Editing a minibinder against a bacterial FeoC domain protein

The target is a bacterial transcriptional regulator HTH-type FeoC domain-containing protein.

Target sequence: MILRDIADCLQQQQRMTGRELARQFQTSEDAIDAMIGVWMRKGRVRKVSAGGCSGSCCGQRSEIYYEWQPEGLIGFIQKN

Starting binder sequence: SMRDFFKSLANMSPKEFRKGAKEAADLAEKQGFRGIASEARRLARIVLEAAKRSSEDFRRLQRIFADFLITAVELN

Folding the sequences together gives this model.
């Protein structure tokens, strides 16, 4: 039940990179991103690019983070 | 049943899986699970690419694929 295990992991850690999740579940970052879309559509996980720069000054590679969204804030987050 | 079909994906050969995964994604889309169908198509490509390199990785990822479809539909 990999989807439930991913959610449990993020709920405990609050924030993890795609790299960390891929290592934990012995899969690729691309597979993690594909599956986590279920939780993002439900408003339970938010995807964030690490690096923070709007330009290209932060190097060539950005890290993708997944953050767990508290249950009580789902409505506010989905509104933007 | 749709659930039984998704379970069968975990036991397919790579040739069977290519066709079966497409059919599973198409079925999910027809049932109104468009997001799940999109995710399934992306994940199927990853599984099939792994099959080119490692039978062990294919076997592991095809089980993940089946589990993903069953669980994702149940969550909706």
């Amino acid at each position: 039940m990999i989807l439930r295990d991913i959610a449990d992991c993020l709920q405990q850690q609050q924030r993890m990179t795609g790299r960390e999740l891929a290592r934990q579940f012995q899969t690729s970052e691309d597979a993690i991103d594909a599956m986590i879309g279920v939780w993002m559509r439900k408003g339970r996980v938010r995807k964030v690019s690490a690096g923070g720069c709007s330009g290209s000054c932060c190097g060539q590679r950005s890290e993708i983070y997944y953050e767990w969204q508290p249950e009580g804030l789902i409505g506010f987050i989905q509104k933007n | 049943s749709m659930r039984d079909f998704f379970k069968s994906l975990a036991n397919m050969s790579p040739k069977e899986f290519r066709k079966g995964a497409k059919e599973a994604a198409d079925l999910a889309e027809k049932q109104g699970f468009r997001g799940i169908a999109s995710e399934a198509r992306r994940l199927a490509r990853i599984v099939l690419e792994a099959a080119k390199r490692s039978s062990e990785d294919f076997r592991r990822l095809q089980r993940i694929f089946a589990d993903f479809l069953i669980t994702a539909v149940e969550l909706n």

Every structure and ranking here is a computed prediction about the interface, not a laboratory measurement.

1. The starting binder is the first parent sequence, and the first candidate changes its phenylalanine 68 to isoleucine and alanine 72 to isoleucine, both in helix 4. Phe68 rests against target Leu3, Met35 and Val38, while Ala72 grazes Leu3 and Val38. The candidate ranks far lower and is dropped. No reliable binding pose emerges. Lost aromatic packing or crowding at position 72 could be responsible.

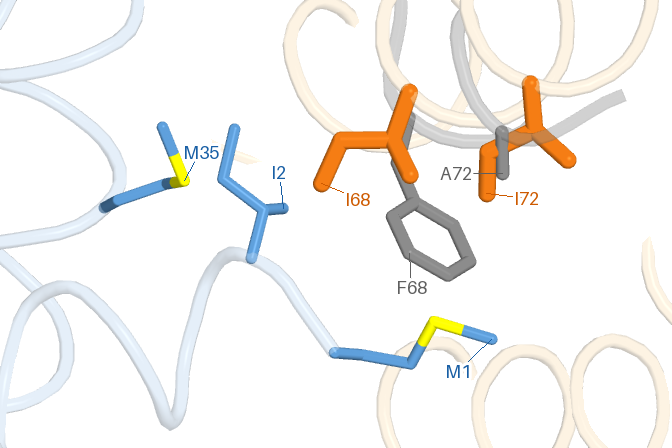
Phenylalanine 68 to isoleucine and alanine 72 to isoleucine, with the old binder overlaid on the new pose, old side chains gray, new ones orange, and target Met1, Ile2 and Met35 blue. Dashes in these pictures mark polar contacts in a single prediction; some don't hold up in repeat predictions, and the text doesn't count them.

2. In binder helix 3, the edit is glutamate 39 to phenylalanine. Glu39 touches target Ala34 and Gly37, hydrogen-bonds to the Val38 backbone and forms a salt bridge with Arg41. This candidate ranks lower, so glutamate stays. The ring lies against target Gly37, Val38 and Arg41, but that packing apparently cannot replace the polar contacts.

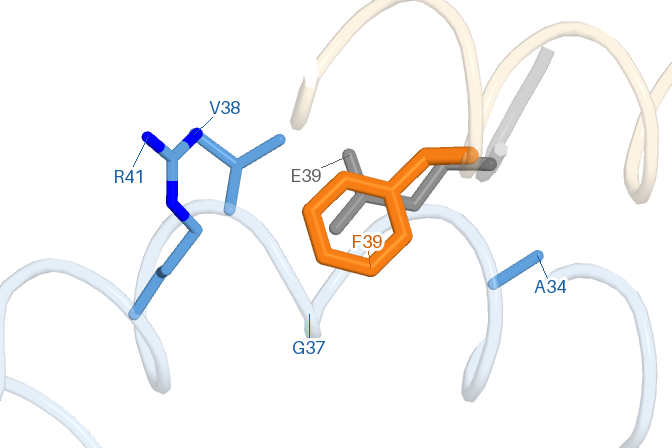
Glutamate 39 to phenylalanine, beside target Ala34, Gly37, Val38 and Arg41.

3. Changing glutamate 39 to arginine reverses the charge paired with target Arg41. The candidate ranks about level with the parent sequence, which is retained. Arg39 touches target Ala34 and Gly37 and hydrogen-bonds to the Ala34 backbone. Hydrogen bonding may therefore matter more here than negative charge.

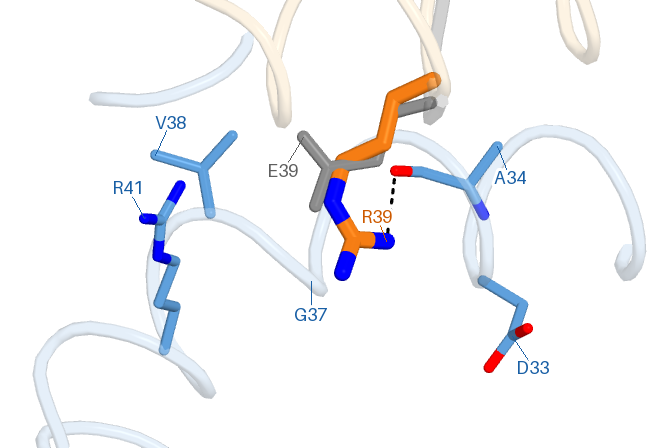
Glutamate 39 to arginine, near target Ala34, Gly37 and Arg41.

4. This candidate combines glycine 35 to tyrosine in helix 3 with aspartate 67 to isoleucine in helix 4. Gly35 just reaches target Arg41; Asp67 contacts target Met1 and hydrogen-bonds to the Ile2 backbone. Ranking far lower, the pair is discarded. The binder cannot be placed with confidence. Isoleucine's side chain cannot hydrogen-bond, and tyrosine may not fit where glycine did.

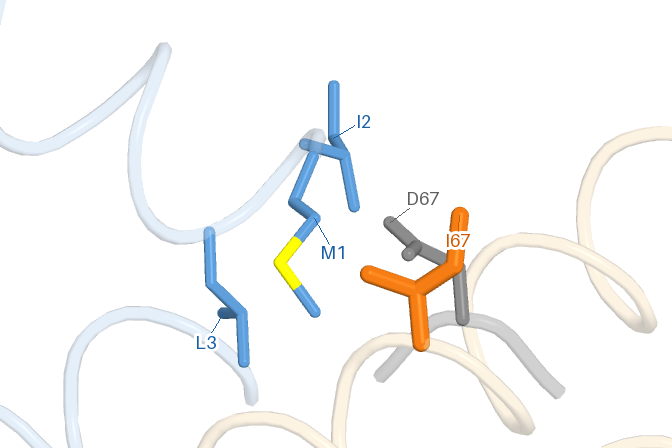
Aspartate 67 to isoleucine, with target Met1, Ile2 and Leu3.

5. Helix 3 receives isoleucine 36 to arginine and glutamate 39 to phenylalanine. Ile36 brushes target Arg41, the salt-bridge partner of Glu39. The result ranks far lower, and neither edit is kept. There is no dependable pose to inspect, though removing a negative charge and adding a positive one near target Arg41 may cause repulsion.

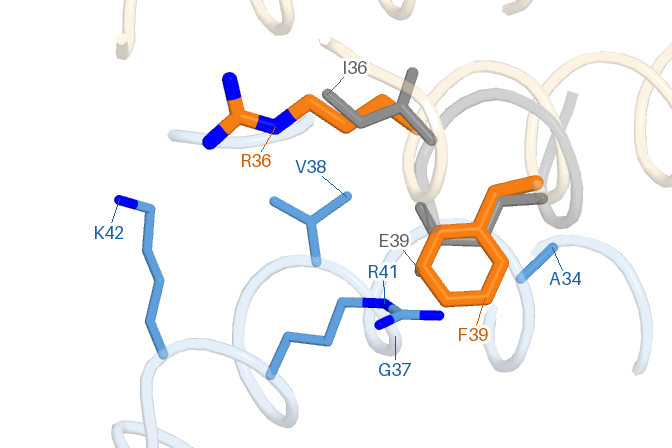
Isoleucine 36 to arginine and glutamate 39 to phenylalanine, near target Val38, Arg41 and Lys42.

6. The edits are glutamate 39 to serine and, in helix 4, threonine 71 to serine. Glu39 has its polar contacts with target Val38 and Arg41, and Thr71 leans on target Leu3. The candidate ranks higher and becomes the parent sequence. Ser39 hydrogen-bonds to target Arg41 and the Ala34 backbone, while Ser71 touches target Met1 and Leu3 and bonds to the Ile2 backbone. Among other shifts, binder Asn76 gains a hydrogen bond to target Lys42. Small hydroxyl side chains may approach the target backbone more easily, but neither edit can be credited alone.

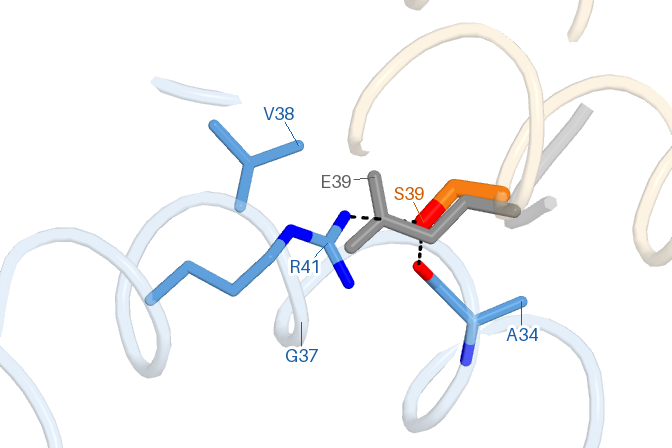
Glutamate 39 to serine, with target Ala34, Gly37, Val38 and Arg41.

7. Isoleucine 46 to valine in helix 3 accompanies leucine 75 to phenylalanine in helix 4. Ile46 sits against target Asp30 and Ala31, and Leu75 against target Leu3 and Trp39. The pair ranks lower and is set aside. Val46 hardly reaches the target, Phe75 adds contact with target Arg4, and binder Asn76 loses its hydrogen bond. The losses plausibly outweigh the ring's extra reach.

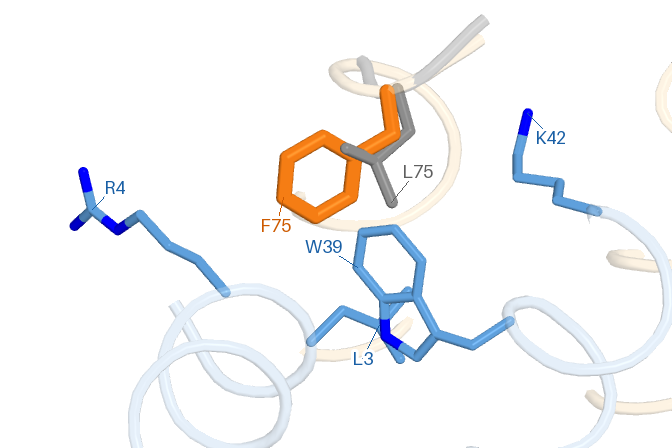
Leucine 75 to phenylalanine, among target Leu3, Arg4, Trp39 and Lys42.

8. Both edits lie in helix 3: arginine 42 to tyrosine and isoleucine 46 to tryptophan. Arg42 forms salt bridges with target Asp30 and Asp33 and touches Ala34; Ile46 covers target Asp30 and Ala31. This candidate ranks far lower and is dropped. Tyr42 touches only Asp30, Trp46 finds no lasting contact, and the binder's Asn76 bond disappears. The two rings may be too bulky for this stretch of target helix.

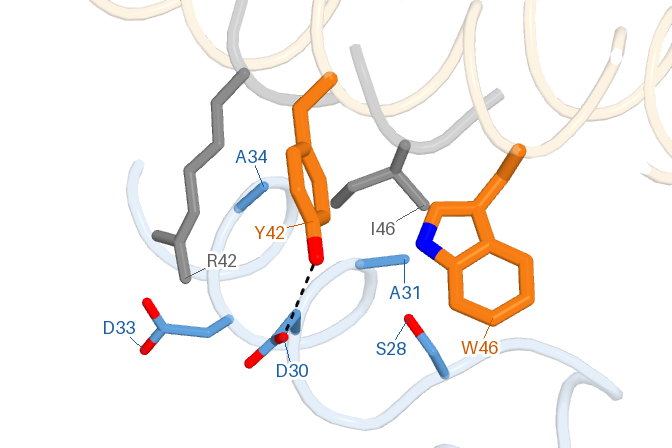
Arginine 42 to tyrosine and isoleucine 46 to tryptophan, with target Asp30, Ala31, Asp33 and Ala34.

9. Isoleucine 70 to valine shortens a helix 4 side chain that touches target Met1. The ranking is essentially unchanged, and the parent sequence stands. Val70 makes no persistent target contact, which suggests that this bit of packing contributes little.

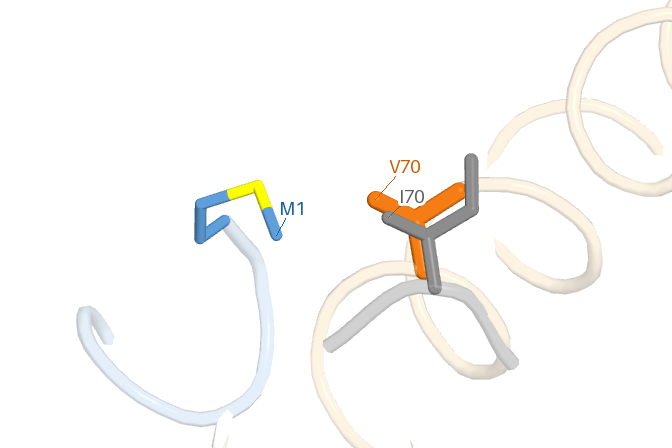
Isoleucine 70 to valine, beside target Met1.

10. Arginine 42 to isoleucine replaces the binder's partner for target Asp30 and Asp33. The candidate ranks about the same and is not adopted. Ile42 touches only target Ala34, and binder Asn76 loses its hydrogen bond. The salt bridges appear dispensable, perhaps because water competes for these charges, so their loss alone is unlikely to explain candidate 8.

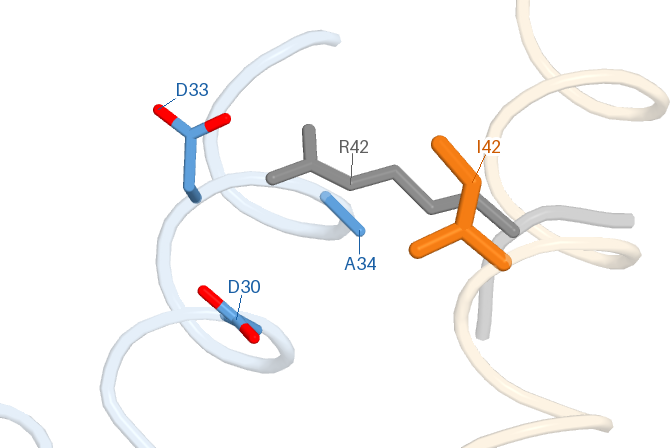
Arginine 42 to isoleucine, with target Asp30, Asp33 and Ala34.

11. Arginine 42 to valine is paired with leucine 75 to lysine. Arg42 engages the same target aspartates, while Leu75 lies against target Leu3 and Trp39. The candidate ranks far lower, leaving the parent sequence in place. No trustworthy pose is predicted. Because position 42 tolerates isoleucine, suspicion falls on the lysine's charge at a hydrophobic patch, although that edit is not tested alone.

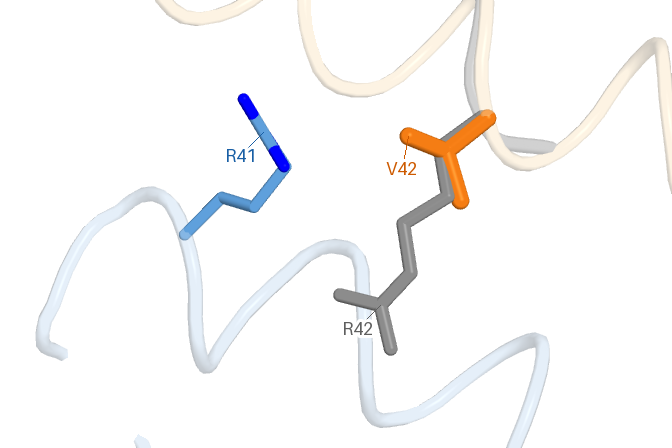
Arginine 42 to valine, with target Arg41 and the old binder overlaid on the new pose.

12. In helix 4, leucine 61 to histidine alters a residue that only skims target Thr27. This candidate ranks higher, and the edit is carried forward. His61 both rests against Thr27 and hydrogen-bonds to it. A ring with polar nitrogens probably suits this polar target loop better than a hydrocarbon does.

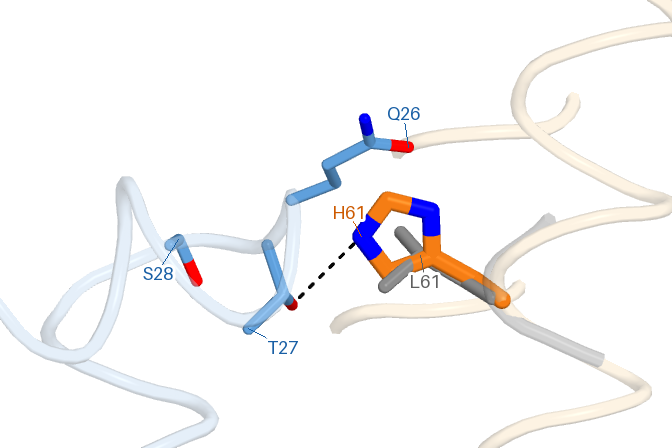
Leucine 61 to histidine, beside target Gln26, Thr27 and Ser28.

13. One helical turn along, the edit is isoleucine 64 to asparagine. Ile64 lies against target Met35. The candidate ranks lower, so isoleucine remains. Asn64 touches target Ile2 instead, and binder Leu43 gains contact with target Ala34. A polar amide is likely a poor match for these nonpolar surroundings.

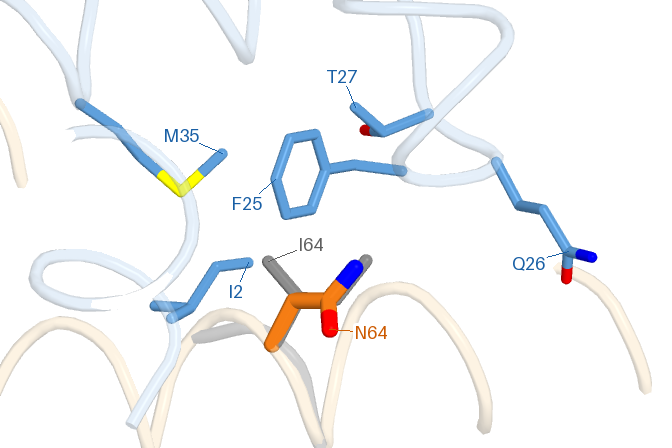
Isoleucine 64 to asparagine, near target Ile2, Phe25 and Met35.

14. Next come phenylalanine 68 to tryptophan and alanine 72 to glycine. Phe68 contacts target Leu3, Met35 and Val38, with Ala72 at the edge of that patch. The combination ranks lower and is not kept. Trp68 preserves those contacts and adds a hydrogen bond to the Met35 backbone, while Gly72 grazes only Leu3. The contacts do not readily explain the decline; glycine may destabilize the helix, or the larger ring may fit awkwardly.

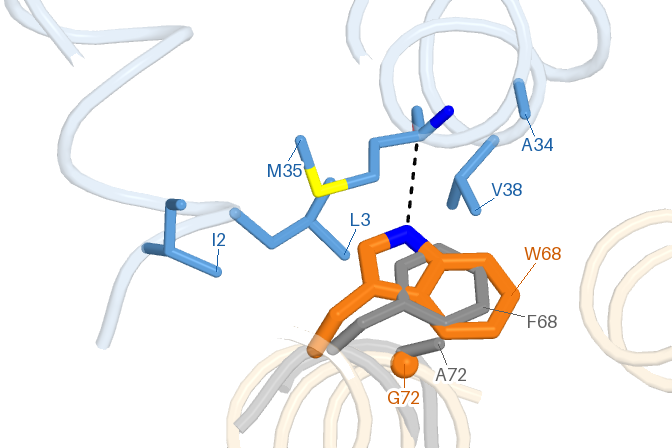
Phenylalanine 68 to tryptophan and alanine 72 to glycine, with target Leu3, Met35 and Val38.

15. This candidate carries glutamate 23 to arginine in helix 2 and asparagine 76 to glutamine at the binder's C-terminus. Glu23 has no consistent target contact, and Asn76 now only brushes target Lys42. The pair ranks higher, and both edits enter the parent sequence. Arg23 likewise lacks a consistent contact, and Gln76 lightly touches target Val38 and Lys42, so the interface offers no clear explanation.

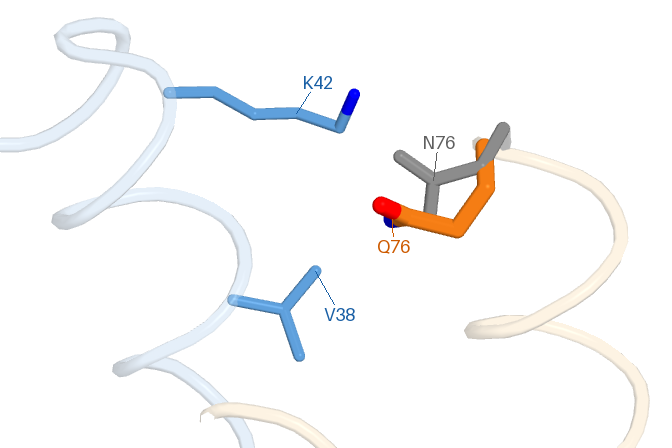
Asparagine 76 to glutamine, near target Val38 and Lys42.

16. Leucine 43 to isoleucine in helix 3 is combined with aspartate 67 to tryptophan. Leu43 meets target Ala31 and Met35; Asp67 touches target Met1 and Ile2 and bonds to the Ile2 backbone. The candidate ranks lower and is discarded. Ile43 shifts to target Ala34, Trp67 scarcely reaches Ile2, and neighboring contacts rearrange. Either the lost packing or the lost hydrogen bond could account for the drop.

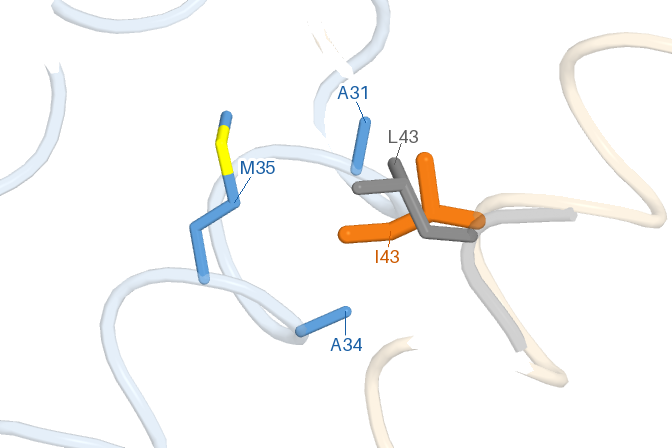
Leucine 43 to isoleucine, with target Ala31, Ala34 and Met35.

17. Helix 4 receives isoleucine 70 to valine and glutamate 74 to alanine. In this parent sequence, Ile70 grazes target Met1 and Glu74 rests against it. The ranking holds about steady, and neither edit is adopted. Ala74 loses the contact while Val70 settles against Met1, suggesting some freedom at this edge of the interface.

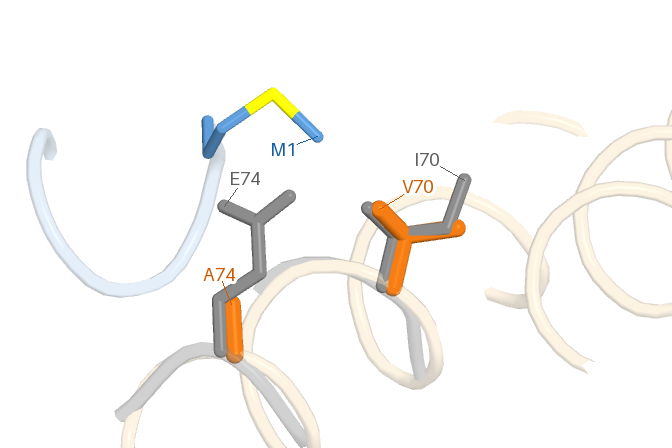
Isoleucine 70 to valine and glutamate 74 to alanine, beside target Met1.

The best design is candidate 15, which ranks far higher than the start and has a confidently predicted interface. It carries glutamate 23 to arginine, glutamate 39 to serine, leucine 61 to histidine, threonine 71 to serine and asparagine 76 to glutamine.

Final binder sequence: SMRDFFKSLANMSPKEFRKGAKRAADLAEKQGFRGIASSARRLARIVLEAAKRSSEDFRRHQRIFADFLISAVELQ

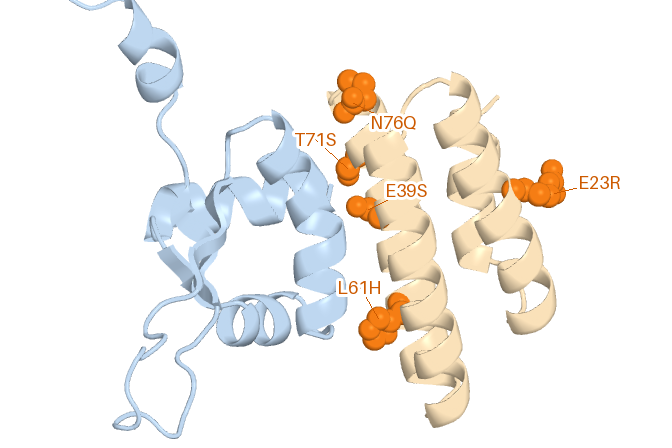
The final complex, with the target pale blue, the binder pale orange and side chains that differ from the start as orange spheres.

Against this target, the predictions favor a hydrophobic center on binder helices 3 and 4. Leu43, Ile46, Ile64, Phe68 and Leu75 together cover target Ile2, Leu3, Ala31, Met35, Val38 and Trp39. Every candidate that alters one of these binder residues ranks lower, though only position 64 is tested alone.

Around that center, the predictions favor hydrogen-bonding side chains. The clearest case is binder His61 against target Thr27. Binder Ser39 and Ser71, favored as a pair, bond to the target backbone at Ala34 and Ile2, while binder Arg60 and Asp67 do so at Gln26 and Ile2. Binder positions 42, 70 and 74 tolerate some smaller nonpolar residues, and Arg23 and Gln76 help jointly for reasons that remain unclear.

In the binder, the predictions argue against phenylalanine at 39 and a polar amide at 64. Less certainly, because the edits come in pairs, they also discourage large rings at 35 or 46, a hydrophobic residue at 67, reshaping positions 68 and 72, and a positive charge at 75.